The target is an MxaD family protein from Gammaproteobacteria, possibly a single domain of it: MKKIRIEKQIKCSADSLWELFADVTRSDWVPFANEIVLENNVRTFKMDGVGEIKEKIIEKDQANKSLTYSVIKSPAPLNHHLAKVTVLEDNNFSKLVWTSEVEPDEFEKLISDGMKSSIEMIKKILE

The starting design is a 63-residue minibinder: DEILRPQLKFLLQLYRPLLDLIQSGEDPEEKEEFVEEVKKKIRRLAEKHPDNKEAQDAAKEVF

Here is the predicted structure of the unmutated complex.
Amino acid sequence: MKKIRIEKQIKCSADSLWELFADVTRSDWVPFANEIVLENNVRTFKMDGVGEIKEKIIEKDQANKSLTYSVIKSPAPLNHHLAKVTVLEDNNFSKLVWTSEVEPDEFEKLISDGMKSSIEMIKKILE
Amino acid sequence: DEILRPQLKFLLQLYRPLLDLIQSGEDPEEKEEFVEEVKKKIRRLAEKHPDNKEAQDAAKEVF
Repeated sequence: MKKIRIEKQIKCSADSLWELFADVTRSDWVPFANEIVLENNVRTFKMDGVGEIKEKIIEKDQANKSLTYSVIKSPAPLNHHLAKVTVLEDNNFSKLVWTSEVEPDEFEKLISDGMKSSIEMIKKILE
Repeated sequence: DEILRPQLKFLLQLYRPLLDLIQSGEDPEEKEEFVEEVKKKIRRLAEKHPDNKEAQDAAKEVF
């Protein structure tokens, strides 16, 4: 199992960054994603040219501005995935803390590069 | 074109680890099915973009 942790300042309010993640069907920040459909706490979308992804929403903590989710179906045959975003205040800006666990280990770079790409889209939208 | 380069990057980042897992012998039959699907997607992108060098190079890698 590989563990990934990314910490990044986003030049927007913590409330704005949290609203982006708290709306679990918001897809404008997800690279190549089509419309996200939520059913029974599972969000489903397609990445154009790549395949279908399903993610189970495990916990949404409004008070602590954190969202925990797991990829349960993807074009990569993952044995395990667990991710958490946490939004913290950073003066007048925000700090994103994004963690993932992945098995098999060989998919670490796929997951981490996807998280980094999403962060670049988030910055384009919110900054 | 702007979408094509990231699509190819993602598919290659999927393809290469799958090959490593097959060589390690960990459930290779399932992994081979995933590899064939990724190869089909790369070939489709290369066919749609015959003048794009990155798409053609990706197709050559998976032959």

The target site offers nonpolar side chains, including F32, M47, V50, F107 and L110, a loop running through P75, A76 and P77, and charged residues such as E106, K109 and D113. The binder lays its first helix across this surface, with its second helix alongside. All structures and binding effects here are computed rather than measured, and only experiments could confirm them.

Each variant is compared with the parent, the best design up to that point. Mutations are always in the binder.

## Q13E

Briefly, what does Q13E do to binding?

Result: It improves predicted binding, and the variant becomes the parent.

In the first helix, Q13 packs against the target's D113 and hydrogen-bonds to it. E13 gives up that bond but forms a salt bridge with K109 and packs against the target's K109, L110 and D113. The new ion pair probably outweighs the cost of placing a negative charge near D113.

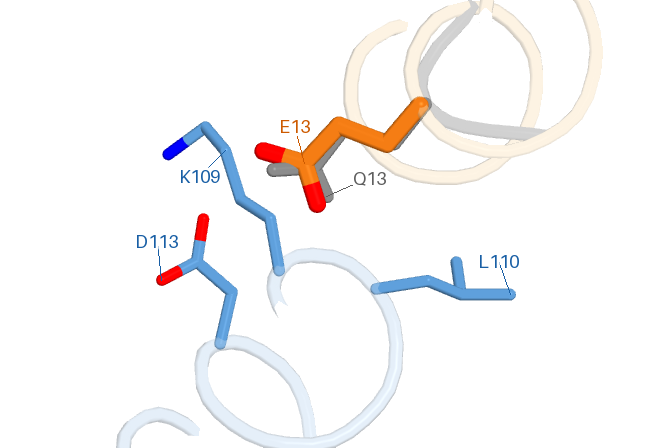
Q13E beside the target's K109, L110 and D113, with the old side chain gray, the new one orange and target residues blue. Dashes in these pictures mark polar contacts in a single prediction; the discussion ignores those that don't recur across predictions.

## P6Q, D20K and Q23K

Are P6Q, D20K and Q23K together a good idea or a bad one?

Result: A good idea, as predicted affinity rises. All three are carried forward.

All lie in the first helix. Q6 rests on the target's F32, as P6 does. D20 only grazes the target's E106, and K20, Q23 and K23 make no lasting contact. Removing a proline may steady the helix, and added positive charge may suit the acidic E106, but no mutation can be credited individually.

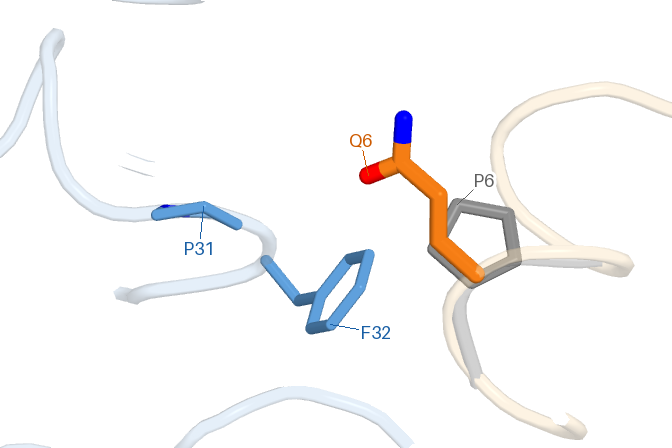
P6Q beside the target's P31 and F32.

## L45F

Which label fits L45F: beneficial, detrimental or neutral?

Result: Neutral in the prediction, so the parent stays.

Position 45, in the second helix, is out of contact with the target as either leucine or phenylalanine. Elsewhere, E13 and L14 lose their packing on the target's K109 and F107, respectively, and the binder's K9 nears the like-charged K109, all without evident cost.

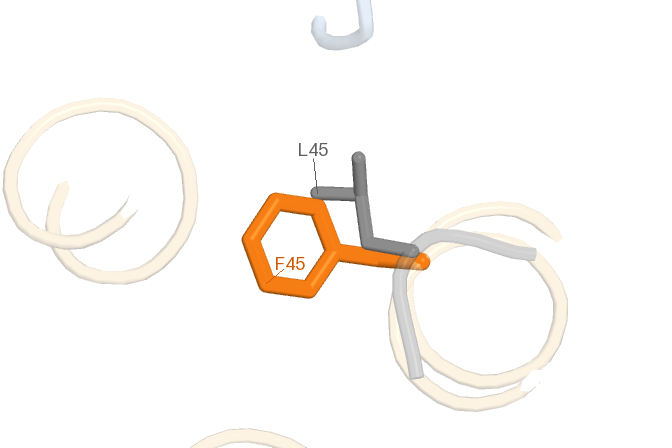
L45F, with no target residue near enough to draw.

## G25N

Does G25N give the binder better affinity than the parent has?

Result: No, predicted affinity is poorer, and G25 is kept.

Neither residue holds a contact with the target from this loop, so the interface does not explain the loss. Glycine readily adopts backbone angles that are harder for other residues, and the turn between the helices may rely on that freedom.

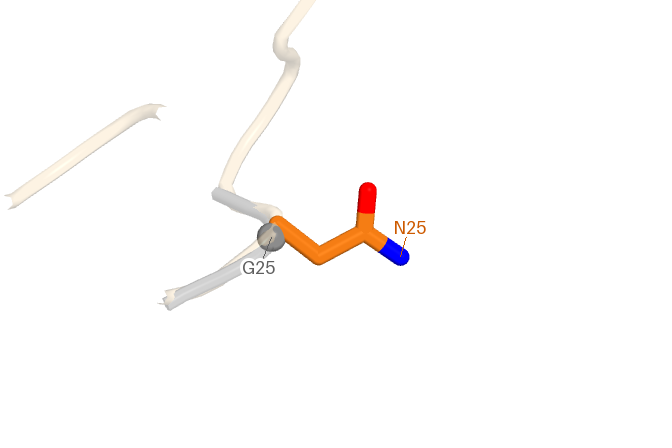
G25N, with no target residue close enough to appear.

## K9Y, L14G and L21H

Is it worth making K9Y, L14G and L21H together?

Result: Probably not. Predicted binding falls sharply, and the set is dropped.

In the parent's first helix, K9 forms a salt bridge with the target's D113, L14 packs on P75, A76 and F107, and L21 on P104, E106 and F107. The variant cannot be placed on the target with confidence, so its contacts are unknown. Losing two nonpolar side chains and a charge, while putting flexible glycine in a helix, could plausibly do this, but the blame cannot be divided.

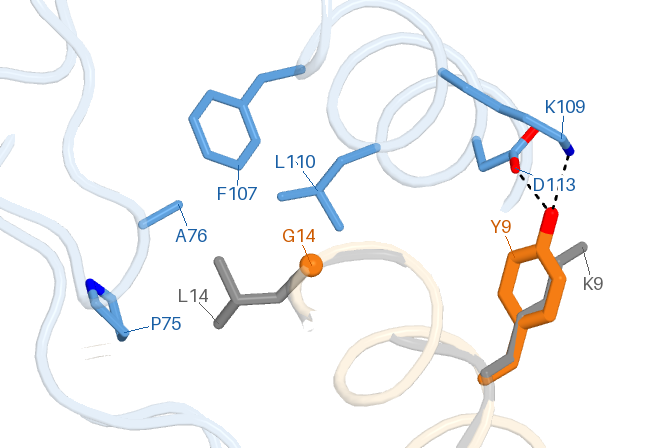
L14G and K9Y with the target's P75, A76, F107, K109, L110 and D113.

## L18T

In short, how does L18T affect binding?

Result: It severely impairs predicted binding, so L18 stays.

From the first helix, L18 packs against the target's P77 and F107. The shorter, more polar threonine hardly reaches either, and the binder's L14 also loses F107. This patch seems to need leucine's nonpolar reach, and threonine's lower preference for helices may add to the cost.

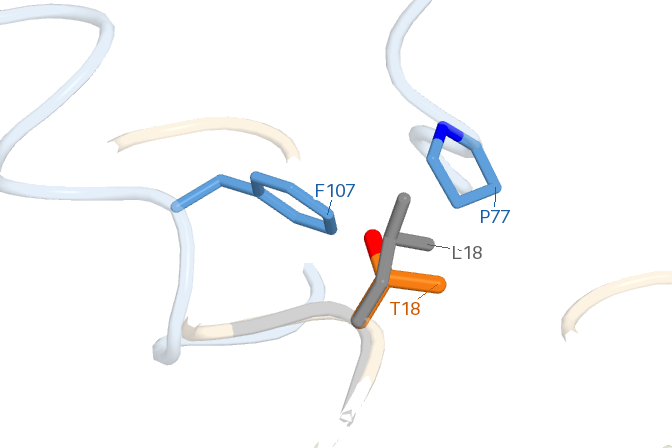
L18T beside the target's P77 and F107.

## F34R

Good idea or bad idea: F34R?

Result: Neither, really. Predicted binding holds steady, and the parent is unchanged.

F34, in the second helix, lies on the target's P75, A76 and P77. R34 keeps P77 and hydrogen-bonds to the backbone of S74 and P75, while the binder's L14 loses F107. The loop appears to accept polar contacts about as readily as an aromatic ring.

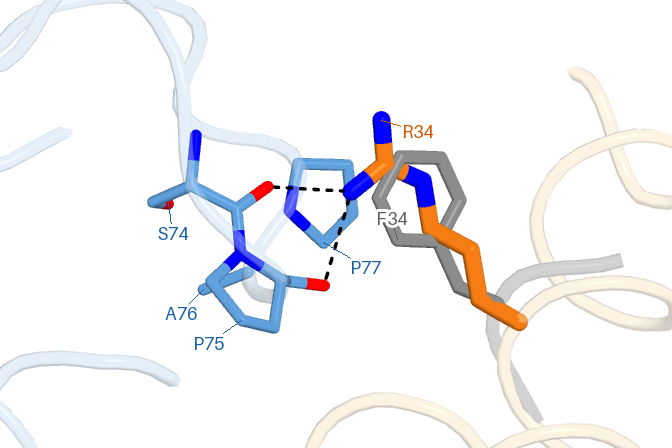
F34R against the target's S74, P75, A76 and P77.

## F10S

Would you call F10S beneficial, detrimental or neutral?

Result: Neutral, by the prediction. The parent keeps F10.

This first-helix phenylalanine packs on the target's M47, V50 and L110, whereas serine touches only V50. The binder's L14 moves its contact from F107 to L110, which may partly compensate. Despite its nonpolar surroundings, the ring seems to bring little net benefit.

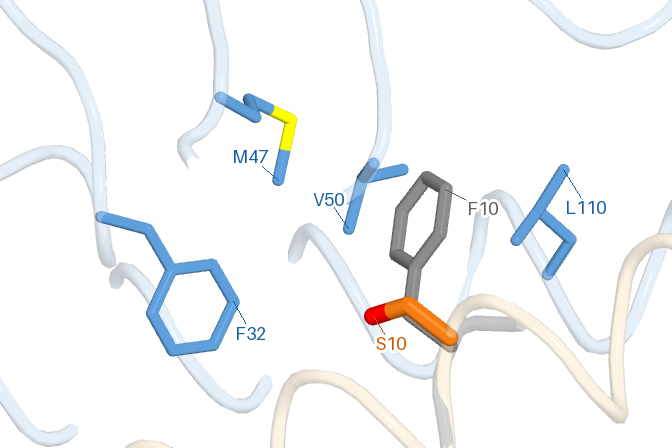
F10S among the target's F32, M47, V50 and L110.

## K9H

Does K9H bind more tightly than the parent?

Result: No, predicted affinity is about equal, and K9 remains.

Histidine replaces the first helix's salt bridge and packing against the target's D113 with a hydrogen bond to the same residue. The binder's F10 trades V50 and L110 for F32, D113 and G114, and L11 loses V50. A hydrogen bond may be enough here, though these rearrangements blur the comparison.

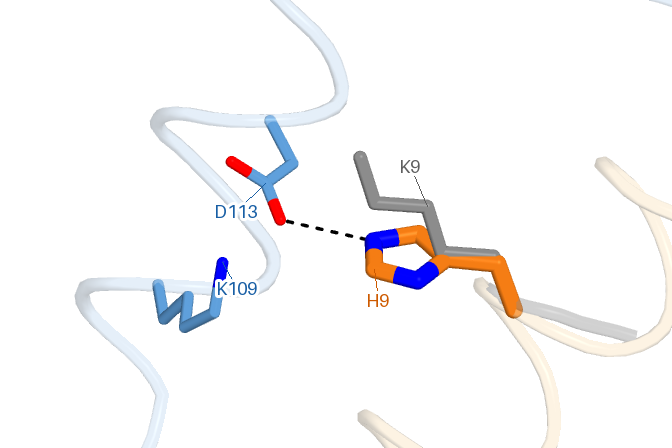
K9H near the target's K109 and D113.

## F34V

Is F34V worth making?

Result: Not for binding, where no change is expected. It is set aside.

Valine only brushes the target's P75 and P77, giving up most of phenylalanine's packing on that loop. Together with F34R, this suggests that the second helix's contact here contributes little.

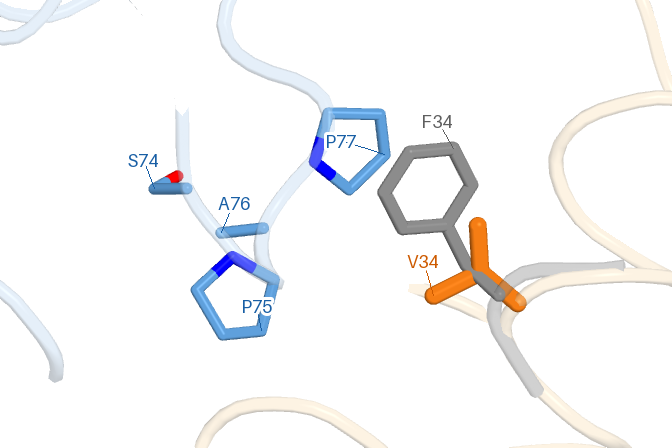
F34V facing the target's S74, P75, A76 and P77.

## Q7H

Briefly, what happens to binding with Q7H?

Result: Predicted binding is impaired, so Q7 is retained.

In the first helix, Q7 packs on the target's F32 and hydrogen-bonds to the backbone of D48. Histidine keeps both contacts and adds packing on D48. However, the binder's L11 loses V50 and L14 loses F107, while F10 gains F32 and G114. The stiffer ring may seat the helix less well, but similar shifts are harmless in other variants, so the cause is uncertain.

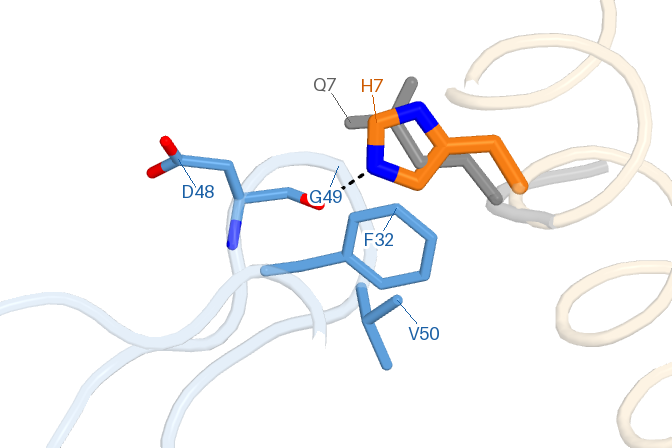
Q7H beside the target's F32, D48, G49 and V50.

## K31D

Is K31D a good idea or a bad idea?

Result: A bad idea, with a drop in predicted binding. The parent stands.

K31, in the second helix, packs on the target's P77, which aspartate scarcely touches. Lysine's long hydrocarbon stem can cover a proline ring in a way that a short acidic side chain cannot. The charge reversal may also matter.

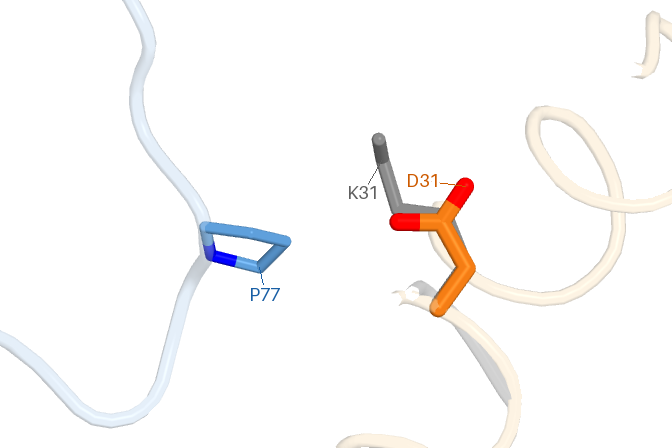
K31D next to the target's P77.

## K31F

And how should K31F be labelled: beneficial, detrimental or neutral?

Result: Its predicted effect is neutral, so K31 stays.

Phenylalanine packs on the target's P77 just as lysine does. Since it has no charge, the two variants at this position suggest that reaching the proline matters more than being positive.

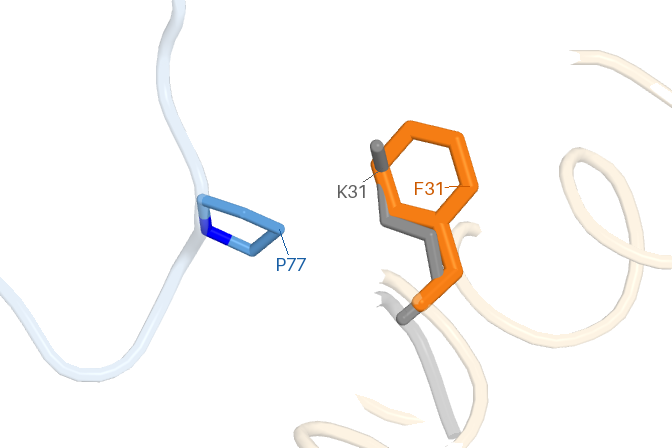
K31F next to the target's P77.

## K9M, L21I and E30R

Do K9M, L21I and E30R together give better affinity than the parent has?

Result: No, predicted affinity is far poorer, and none is kept.

M9 still packs on the target's D113 but cannot form a salt bridge. I21 touches P104, E106 and F107, as leucine does. In the second helix, E30 just grazes the target's P77, and R30 has no stable contact. These modest changes do not readily explain so large a loss. The missing polar link to D113 or isoleucine's different branching could contribute, but neither is tested alone.

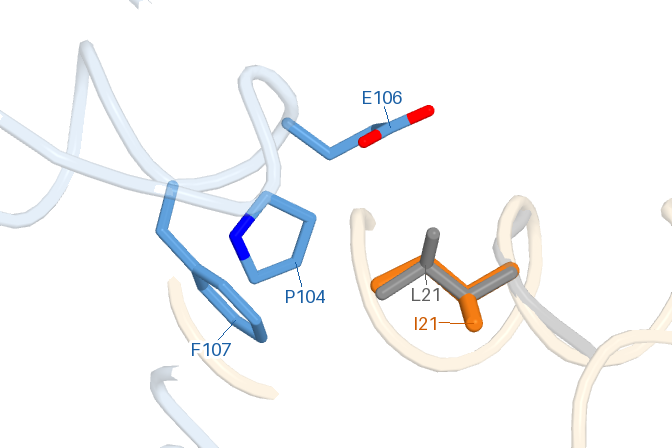
L21I against the target's P104, E106 and F107.

## E13Q

Is E13Q, a return to the starting residue, worth it?

Result: Probably not, as binding is predicted to fall. E13 stays.

Glutamine regains its hydrogen bond to the target's D113 and packs on L110, but the salt bridge to K109 disappears. The binder's K9 also loses its packing on D113, and L14 exchanges F107 for L110. With side chains so alike in shape, charge is the likely difference.

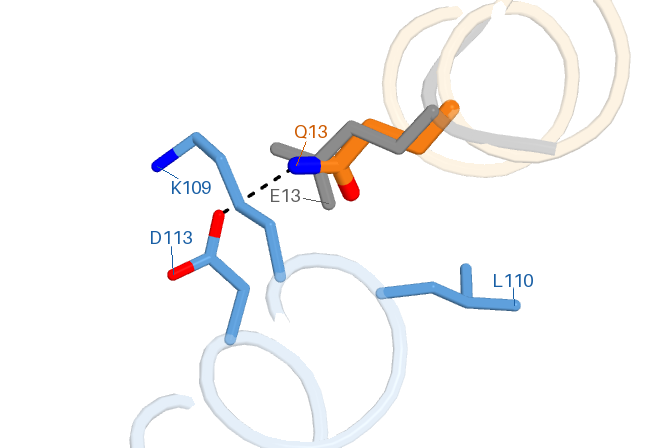
E13Q beside the target's K109, L110 and D113.

## F10M

In brief, what does F10M do for binding?

Result: It improves predicted binding, and this variant becomes the parent.

Methionine keeps phenylalanine's packing on the target's M47 and V50 but leaves L110. The binder's L14 switches from F107 to L110, and K9 stops packing on D113 while keeping its salt bridge. Serine produces the same L14 switch without a gain, so that alone is unlikely to be the reason. A flexible nonpolar chain may fit better than a rigid ring while still reaching M47, which serine does not.

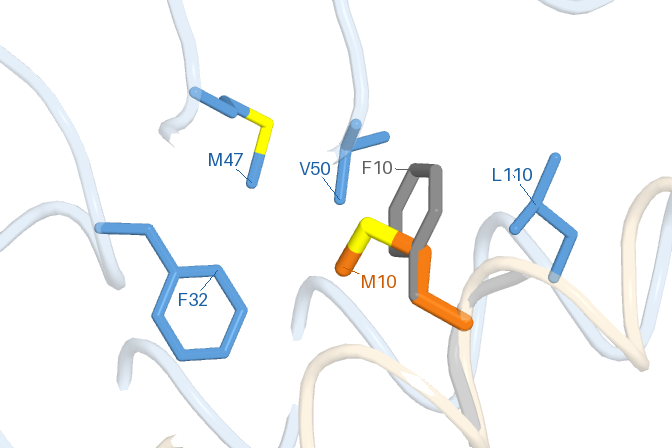
F10M among the target's F32, M47, V50 and L110.

## E13M

What about E13M: good idea or bad?

Result: Bad, since predicted binding drops. The parent keeps E13.

Methionine packs on the target's K109, L110 and D113, like glutamate, and the binder's M10 gains F32. Yet the salt bridge to K109 is gone. As with glutamine, relieving the repulsion from D113 apparently does not repay that loss.

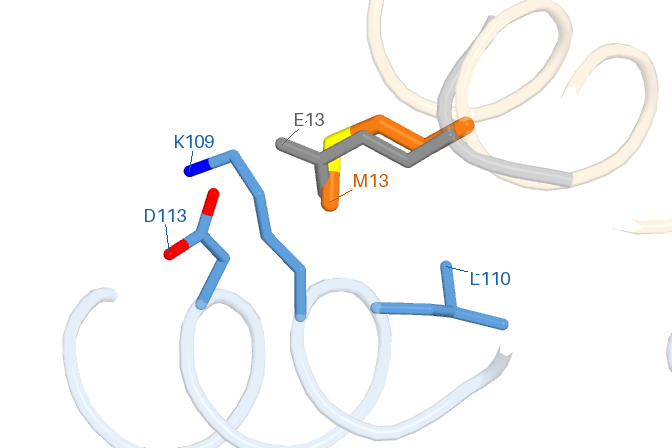
E13M beside the target's K109, L110 and D113.

## P17N

Is P17N beneficial, detrimental or neutral?

Result: Strongly detrimental in the prediction, so P17 is kept.

P17, in the first helix, packs on the target's E106 and F107. Asparagine keeps both and adds a hydrogen bond to the E106 backbone. Elsewhere, L14 regains F107 and E13 bonds to the L110 backbone, but L18 loses F107, E13 loses packing on D113, and F34 loses A76. Proline may shape the helix so that L18 meets F107, a contact also weakened in L18T.

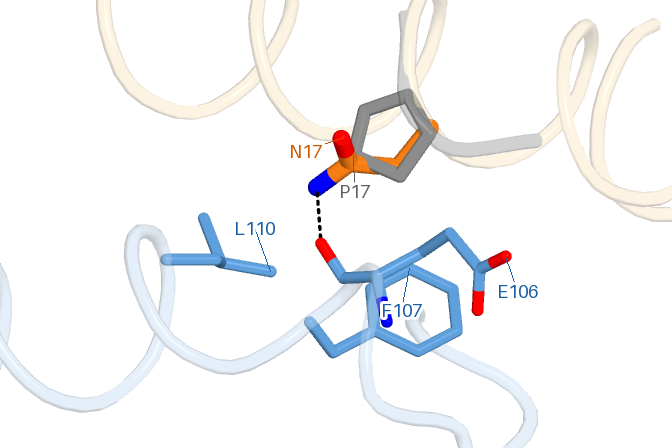
P17N near the target's E106, F107 and L110.

## F34A

Does F34A give better affinity than the parent has?

Result: No, predicted affinity is about the same, and F34 remains.

Alanine touches only P77 of the target loop, losing P75 and A76, while the binder's K9 regains packing on D113. As arginine and valine are tolerated too, the ring appears dispensable.

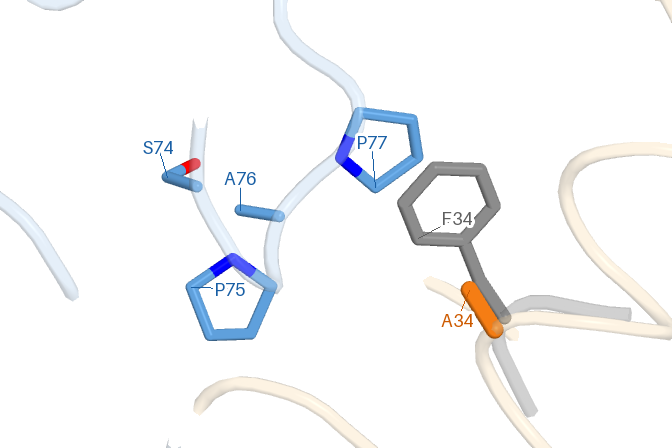
F34A facing the target's S74, P75, A76 and P77.

## What this target wants

The best design carries P6Q, F10M, Q13E, D20K and Q23K. It has a confidently modelled interface and is predicted to bind far better than the starting design.

Its sequence is: DEILRQQLKMLLELYRPLLKLIKSGEDPEEKEEFVEEVKKKIRRLAEKHPDNKEAQDAAKEVF

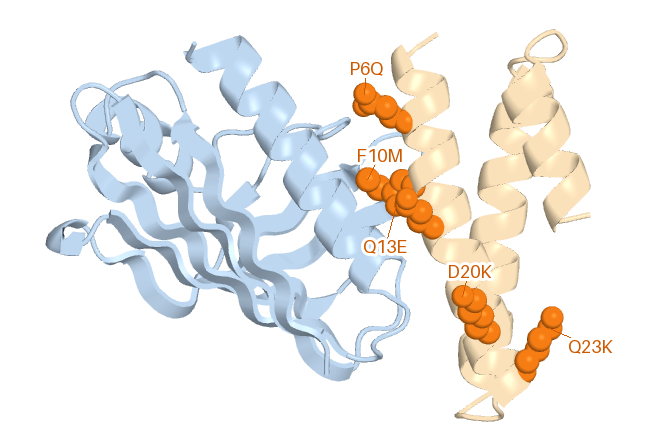
The final complex, with the target pale blue, the binder pale orange and side chains that differ from the start as orange spheres.

The predictions favor a binder whose first helix carries the interface. They prefer P17 and L18 against the target's F107, with L18 also covering P77. The leucines at 14 and 21 extend this nonpolar face and seem prudent to keep, although they are changed only alongside other mutations. At 10, flexible methionine suits the target's M47 and V50 better than phenylalanine or serine.

Among polar contacts, the predictions favor glutamate at 13 to pair with the target's K109, glutamine at 7 to reach the D48 backbone, and lysine or histidine at 9 to meet D113. Q6, K20 and K23 are supported only as a group. In the second helix, position 31 seems to need enough length to reach P77, while 34 and 45 tolerate the substitutions tried.

The predictions argue against a short polar residue at 17 or 18, an uncharged one at 13, histidine at 7, aspartate at 31, and asparagine in place of the loop glycine at 25.